Scientist: The target is a BLUF domain-containing protein from an unclassified Polynucleobacter: MALQTTHPSSGPVGDTELVSLSYVSELKQPLETLELMQLVDLAIARNISLNITGVLSCEGNRFCQIIEGPAAAIETLWSSIKNDQRHYNIFTLGTKKIKQRAFANWSMRLIDSKKMATFNPKLKNGD

The starting design is a 75-residue minibinder: SKKLWELVKEEFFRLLKEVSKIDPKLSLEWAIEAQEIAYKLRKAEAKGKPEKPLRKAIKLMEKIRKYLKEEYAKQ

This is the structural model for those sequences.
């Protein structure tokens, strides 16, 4: 009989668990409409491959996303978001476990900031 | 050959570039609508039923083109 005891590891939330992450940030340069449309297109493609869904708003220099998906995919995407040199002053309330997607039909949906505020009042974007 | 949703997206891109030179806020409002239409067209086209979102795309393009024609006529 082994003398070692198995201690439960205080690991992160399971990598396949469904989580949501919301953040706001400030763009170093405003995005022109074309740049924003291209950004959304790239996000759609990336999110399809990662089983991520969400919404995005951009008003002036203020950028906001809510993203949902498997915990491992969200963690990887969040690392990329934090390192993106196009924005700074990044603020998040962290990830949370969810039972059901709020945006299941959208790999990414561009919305105005008034609508974004209805989904997460704690991350104010201004109207 | 390109899918309908790709062609629609490219045309919205071209039109909204011109709108943004005149009225960036309006261009953003229309980009929100255009992105939604193109996304729905992509899903509908994959199911072989693109007609309804394609009509919505054409209507918005016509609206944007009319706006641009009127604005350029002021010059």
């Amino acid at each position: 009989m082994a003398l070692q005891t198995t201690h439960p590891s205080s690991g992160p939330v399971g990598d396949t668990e469904l989580v949501s992450l919301s953040y706001v940030s400030e763009l170093k340069q405003p995005l022109e409409t074309l740049e924003l449309m291209q950004l959304v297109d790239l996000a759609i493609a990336r999110n399809i491959s990662l089983n991520i869904t969400g919404v995005l708003s951009c008003e002036g220099n203020r950028f906001c996303q809510i993203i949902e998906g498997p915990a491992a995919a969200i963690e990887t995407l969040w690392s990329s978001i934090k390192n993106d040199q196009r924005h700074y002053n990044i603020f998040t309330l962290g990830t949370k476990k969810i039972k059901q997607r709020a945006f299941a039909n959208w790999s990414m949906r561009l919305i105005d900031s008034k609508k974004m505020a209805t989904f997460n009042p704690k991350l104010k974007n201004g109207d | 050959s390109k899918k309908l949703w790709e062609l629609v997206k490219e045309e919205f891109f071209r039109l909204l570039k011109e709108v943004s030179k005149i009225d960036p806020k309006l261009s953003l409002e229309w980009a929100i609508e255009a992105q939604e239409i193109a996304y729905k067209l992509r899903k509908a086209e994959a199911k072989g039923k693109p007609e309804k979102p394609l009509r919505k795309a054409i209507k918005l393009m016509e609206k944007i083109r009319k706006y641009l024609k009127e604005e350029y006529a002021k010059q």

How does it sit?

Colleague: Every structure and outcome here is computed rather than measured. The binder's first helix lies against a target helix, meeting Leu34, Met37, Gln38 and Asp41. Its second helix touches that region too, and runs along the target loop from Asn105 to Asp112. Each mutant is compared with the parent, the best design so far, and its edits carry forward only if it improves on it.

Scientist: Binder Leu28, in the second helix, only grazes target Thr33, Leu36 and Cys58. Would you expect phenylalanine in its place to help engagement?

Colleague: No, it should hinder it greatly. The ring packs against target Leu36, Leu110 and Asp112, but binder Lys40 and Lys43 lose their contacts farther along. The added bulk may lever the helix out of position.

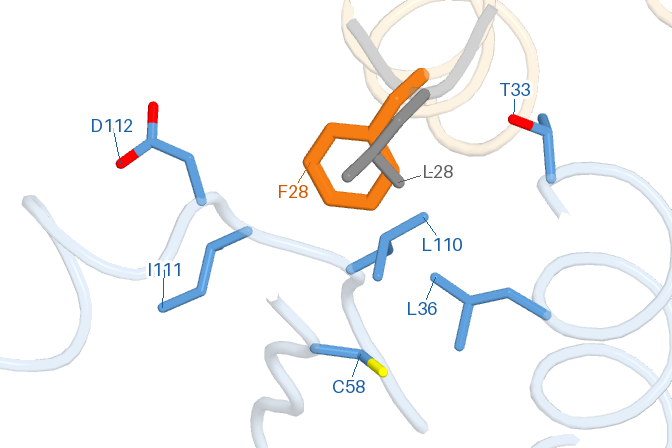
Phenylalanine in place of Leu28 near target Leu36, Leu110 and Asp112, with the old side chain gray, the new one orange and target residues blue. The close-ups each come from a single predicted structure, whose polar contacts are dashed; the discussion ignores those that don't recur across predictions.

Scientist: Binder Ile32 rests on target Leu110, Ile111 and Asp112. Binder Tyr39 lies against target Ile44, Trp106 and Ser107, hydrogen bonding to Asn105 and Ser107. Is the target held less tightly with alanine in place of Ile32 and valine in place of Tyr39?

Colleague: Yes, far less tightly by prediction, and no reliable binding arrangement emerges. Both side chains shrink, probably removing much of the grip on the loop, though their effects can't be separated.

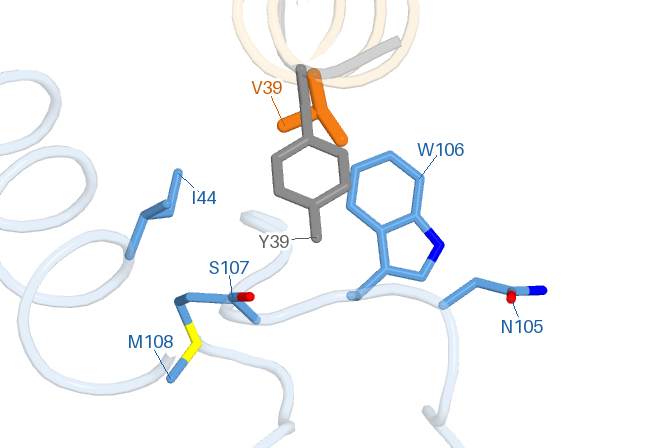
Valine in place of Tyr39, laid onto the parent's pose beside target Ile44, Trp106 and Ser107.

Scientist: Binder Gln35 touches target Val40 and Leu110 and hydrogen bonds to the backbone of Met108 and Leu110. Does serine in its place weaken or strengthen the association?

Colleague: It is predicted to weaken it sharply, leaving the binder's placement uncertain. Serine is polar too, but presumably too short to reach the loop backbone or fill that space.

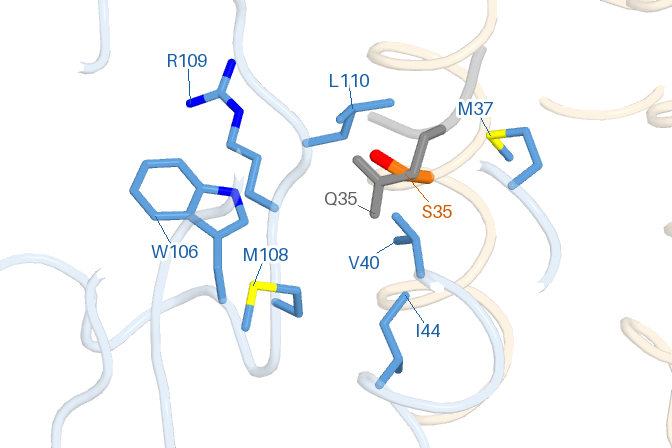
Serine in place of Gln35, with target Val40, Met108 and Leu110.

Scientist: Take histidine in place of Tyr39, on that same loop, with leucine in place of Lys43, which hydrogen bonds to the backbone of target Asn105. Better, worse or a tie?

Colleague: Worse, as modelled. His39 keeps only target Trp106, Leu43 finds no lasting contact, and binder Lys40 leaves Trp106. The lost hydrogen bonds are a likely cause, but either edit could be responsible.

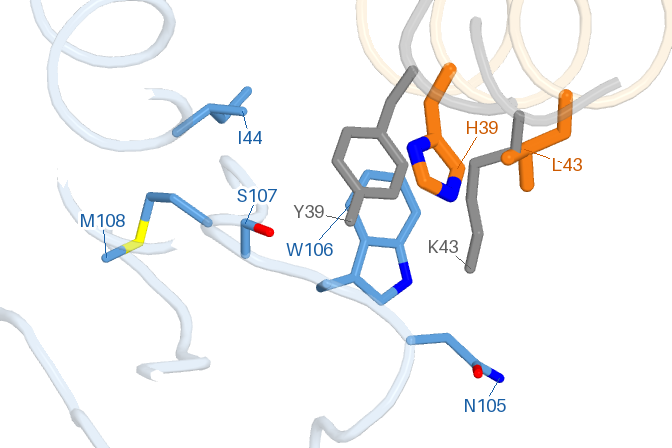
Histidine in place of Tyr39 and leucine in place of Lys43, near target Asn105, Trp106 and Ser107.

Scientist: In the first helix, binder Phe13 leans on target Leu34 and Gln38. Would you expect asparagine in its place to help?

Colleague: Yes, it should help, and this mutant becomes the parent. Asn13 touches only target Leu34, so the contacts don't explain the gain. Perhaps a rigid ring fits poorly beside this partly polar surface.

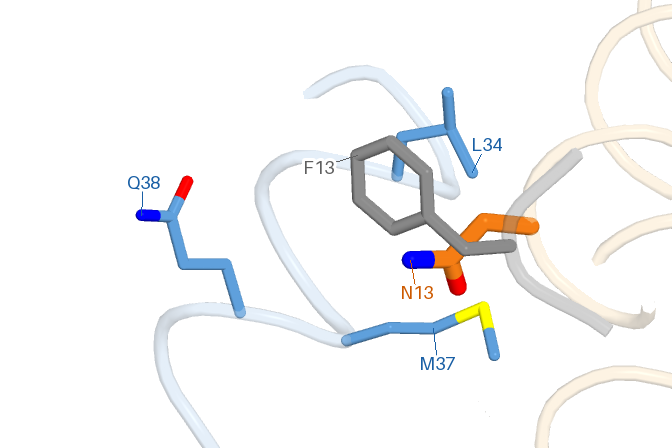
Asparagine in place of Phe13, with target Leu34, Met37 and Gln38.

Scientist: Binder Lys9 forms a salt bridge with target Asp41. Is the target bound less tightly with asparagine in its place?

Colleague: Yes, less tightly in the prediction. Asn9 hydrogen bonds to Asp41 instead. Binder Asn13 and Gln35 gain contacts, while binder Lys17 and Lys40 lose theirs. A neutral amide may be a poor substitute when Asp41 has no other salt bridge to the binder.

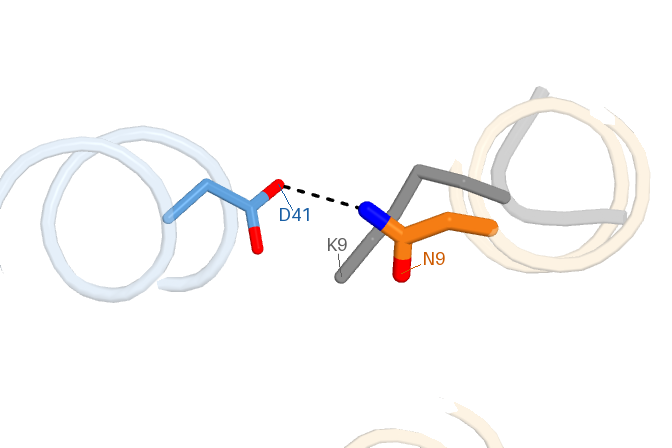
Asparagine in place of Lys9, beside target Asp41.

Scientist: Now pair asparagine in place of Lys9 with glutamate in place of Lys63, a third-helix residue with no persistent target contact. Weaker or stronger?

Colleague: Much weaker, by computation. Asn9 again hydrogen bonds to target Asp41, and Glu63 stays clear of the target. The drop exceeds that for Asn9 alone, which implicates Glu63, though the contacts don't show why.

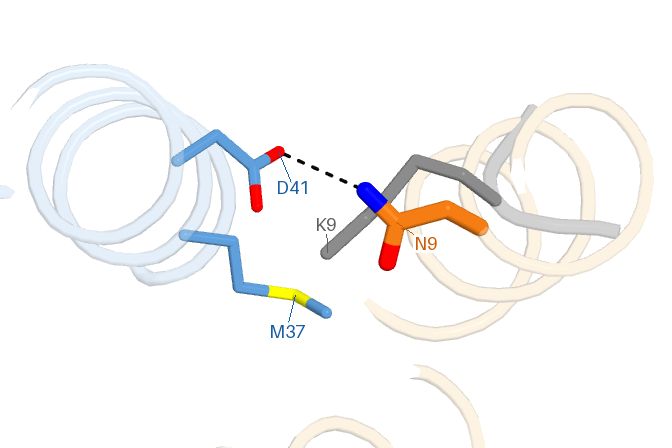
Asparagine in place of Lys9 in the double mutant, with target Met37 and Asp41.

Scientist: Binder Asn13 touches target Leu34. How would you call lysine in its place: better, worse or a tie?

Colleague: Better, as predicted, and it becomes the parent. Lys13 lies along target Leu34 and Met37 and forms a salt bridge with Asp41. Its flexible carbon chain and charged tip seem well matched to a greasy patch bordered by an acid.

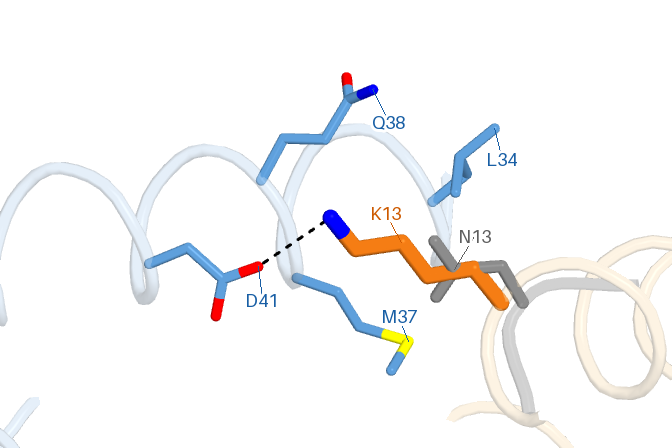
Lysine in place of Asn13, with target Leu34, Met37 and Asp41.

Scientist: Binder Ala31 sits against target Met37. Would you expect lysine in its place to help engagement?

Colleague: No, it should hinder it severely. The binder adopts a different pose, in which Lys31 has no stable target contact. There is probably no room for a long, charged side chain against Met37.

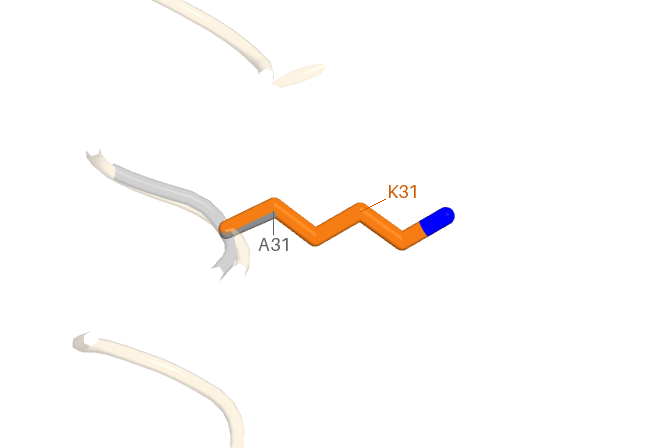
Lysine in place of Ala31, with the parent laid onto the new pose and no target residue close enough to draw.

Scientist: Binder Lys13 meets target Leu34, Met37 and Asp41, while binder Glu36 touches target Trp106 and pairs with Arg109. Is binding looser with arginine in place of Lys13 and methionine in place of Glu36?

Colleague: Yes, it is predicted to be far looser. Arg13 keeps the lysine's contacts, and Met36 keeps Trp106 but loses the salt bridge. Binder Gln35 shifts from target Met37 toward the loop backbone, and binder Tyr39 packs less against target Ser107. The seating seems disturbed, but neither edit can be singled out.

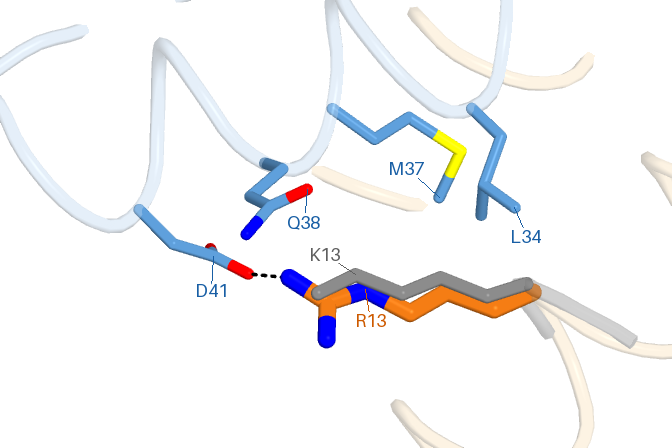
Arginine in place of Lys13, with target Leu34, Met37 and Asp41.

Scientist: Take asparagine in place of Lys9, target Asp41's partner, with alanine in place of Leu16, which rests on target Met37. Does that weaken or strengthen the association?

Colleague: It is predicted to strengthen it, and both edits enter the parent. Asn9 hydrogen bonds to Asp41, Ala16 still touches Met37, and binder Gln35 lets go of Met37. With binder Lys13 now supplying a salt bridge, Lys9 may be dispensable, and alanine may ease crowding. Neither edit is tested alone on this background.

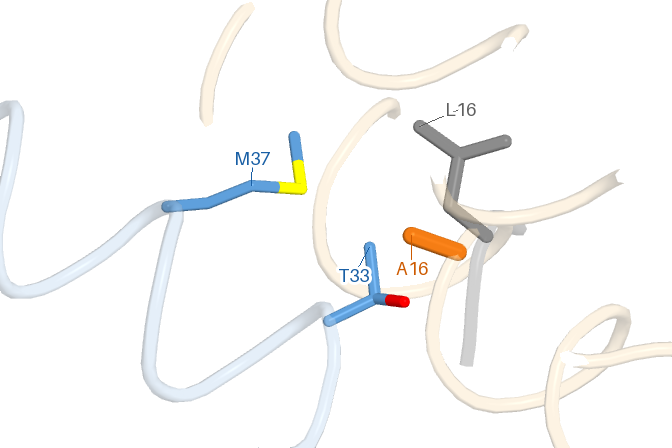
Alanine in place of Leu16, with target Thr33 and Met37.

Scientist: Binder Ile32 covers target Leu110, Ile111 and Asp112. Is glutamate in its place better, worse or a tie?

Colleague: Far worse, as modelled. Glu32 touches the same residues but brings a negative charge close to Asp112. Repulsion, along with a charge against hydrophobic side chains, is the likely cost.

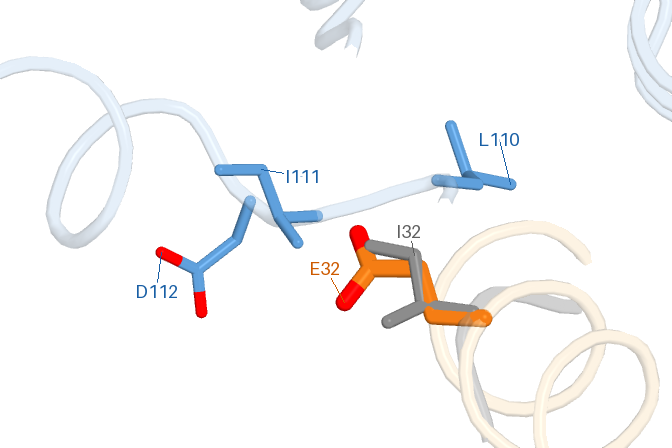
Glutamate in place of Ile32, with target Leu110, Ile111 and Asp112.

Scientist: Would you expect help from arginine in place of Ile32, at that same patch, plus glutamate in place of Tyr39, which spans target Ile44 and Asn105 to Ser107?

Colleague: No, the pair should hinder engagement. Arg32 keeps the packing and adds a salt bridge to target Glu59, but Glu39 retains only Trp106. Losing the tyrosine's contacts may outweigh the new bridge, though arginine's own effect is unknown.

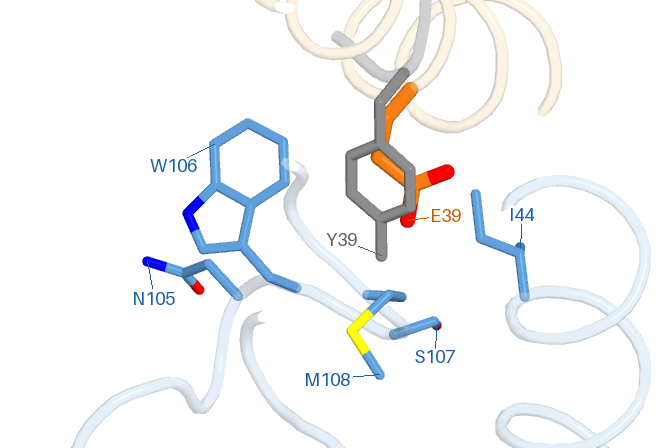
Glutamate in place of Tyr39, with target Ile44, Asn105, Trp106 and Ser107.

Scientist: Binder Glu36 has its contact with target Trp106 and its salt bridge to Arg109. Is the target held less tightly with glutamine in its place?

Colleague: No, about equally tightly by prediction, so the parent stays. Gln36 packs against both and hydrogen bonds to Arg109 and the backbone of target Leu110. The charge appears unnecessary.

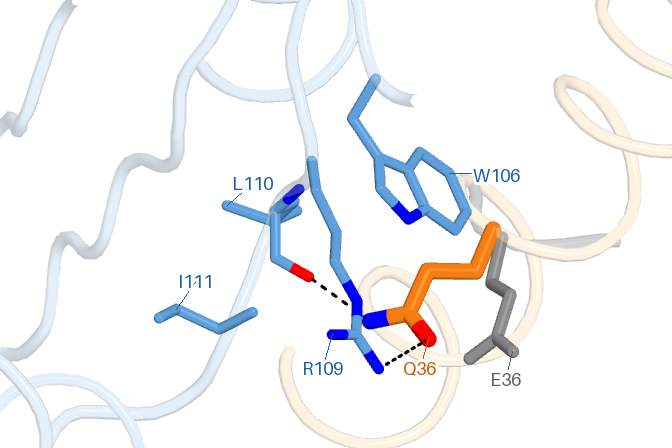
Glutamine in place of Glu36, with target Trp106, Arg109 and Leu110.

Scientist: Binder Ser27 touches target Thr33. Does valine in its place weaken or strengthen the association?

Colleague: It is expected to weaken it greatly. Val27 still touches Thr33, so the contacts offer little explanation. The branched side chain may be too bulky, or the hydroxyl may matter, since it hydrogen bonds to Thr33 in the starting design.

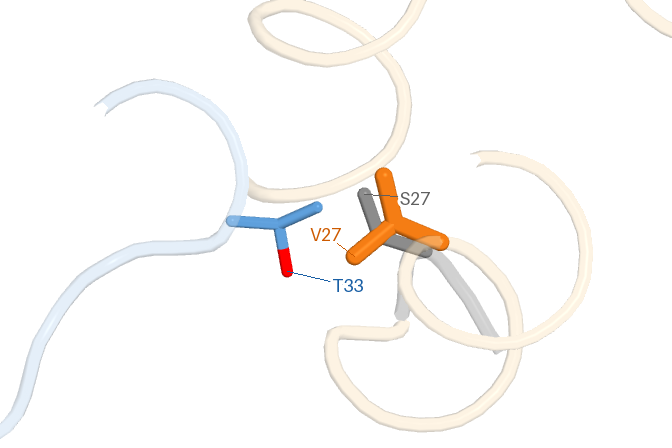
Valine in place of Ser27, beside target Thr33.

Scientist: What about lysine in place of Glu36, beside target Trp106 and Arg109: better, worse or a tie?

Colleague: Roughly a predicted tie, leaving the parent unchanged. Lys36 keeps Trp106 and sits near the like charge of Arg109 at no evident cost. So the lost salt bridge alone probably doesn't explain the earlier mutant with Arg13 and Met36.

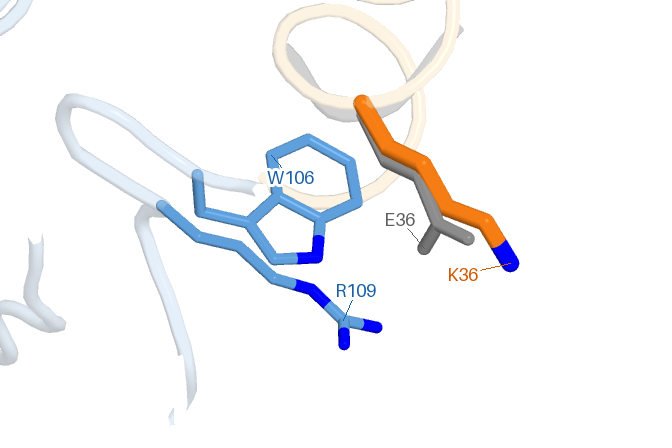
Lysine in place of Glu36, with target Trp106 and Arg109.

Scientist: Binder Phe12 just brushes target Met37. Would you expect leucine in its place to help?

Colleague: No, predicted engagement seems unaffected, and the edit isn't kept. Leu12 is just as marginal a contact, so either hydrophobic side chain appears to serve.

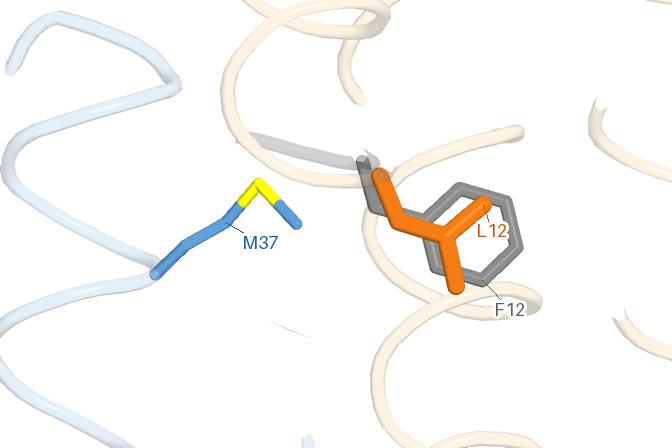
Leucine in place of Phe12, near target Met37.

Scientist: Binder Ala16 and Ala31 both lie against target Met37. Is binding less tight with glycine in place of Ala16 and valine in place of Ala31?

Colleague: Yes, less tight as computed. Val31 stays on Met37, but Gly16 only skims target Thr33. Binder Lys17 leaves target Leu34, and binder Ser27 leaves Thr33. Glycine may loosen the helix, or valine may wedge the surfaces apart; this mutant can't distinguish them.

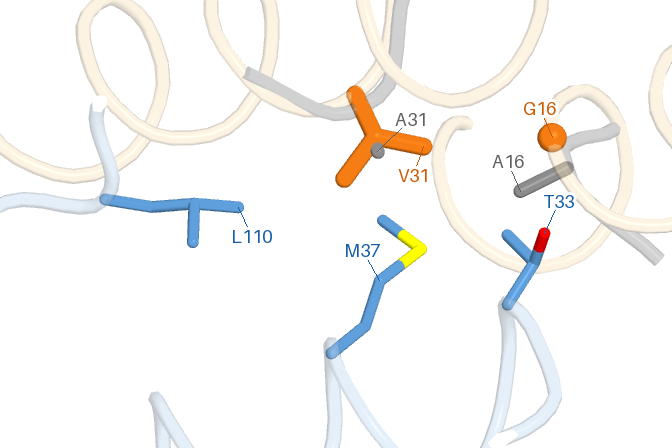
Glycine in place of Ala16 and valine in place of Ala31, with target Thr33, Met37 and Leu110.

Scientist: Which design comes out best overall?

Colleague: The one with asparagine in place of Lys9, lysine in place of Phe13 and alanine in place of Leu16: SKKLWELVNEEFKRLAKEVSKIDPKLSLEWAIEAQEIAYKLRKAEAKGKPEKPLRKAIKLMEKIRKYLKEEYAKQ

It is predicted to bind far better than the start, with a confidently modelled interface.

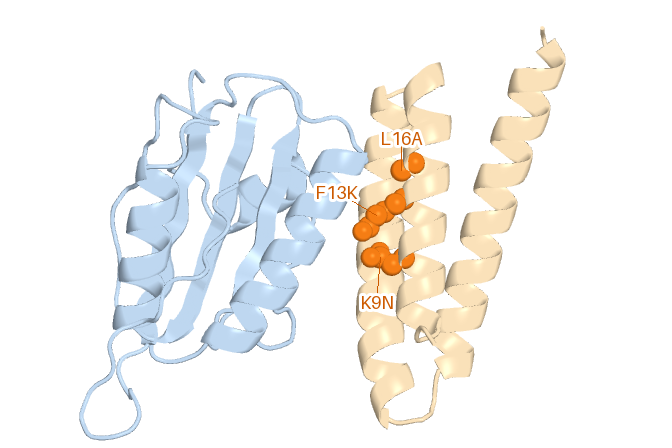
The final complex, with the target pale blue, the binder pale orange and the side chains that differ from the start as orange spheres.

Scientist: So what does this target want from a binder?

Colleague: Along the target's loop, the predictions favor keeping binder Ile32 on the hydrophobic patch and Gln35 for its reach. They also favor Tyr39, with its ring and hydrogen bonds, although it is only ever changed alongside another residue. Against the target's helix, they favor lysine at binder position 13, spanning Leu34, Met37 and Asp41, accompanied by Asn9 and Ala16. Small side chains suit binder positions 27 and 31, while position 36 accepts glutamate, glutamine or lysine, and position 12 phenylalanine or leucine.

They argue against extra bulk at binder positions 27, 28 and 31, an acid facing target Asp112, and leaving target Asp41 without a positive partner. Glutamate at binder position 63 also looks unfavorable, even away from the interface.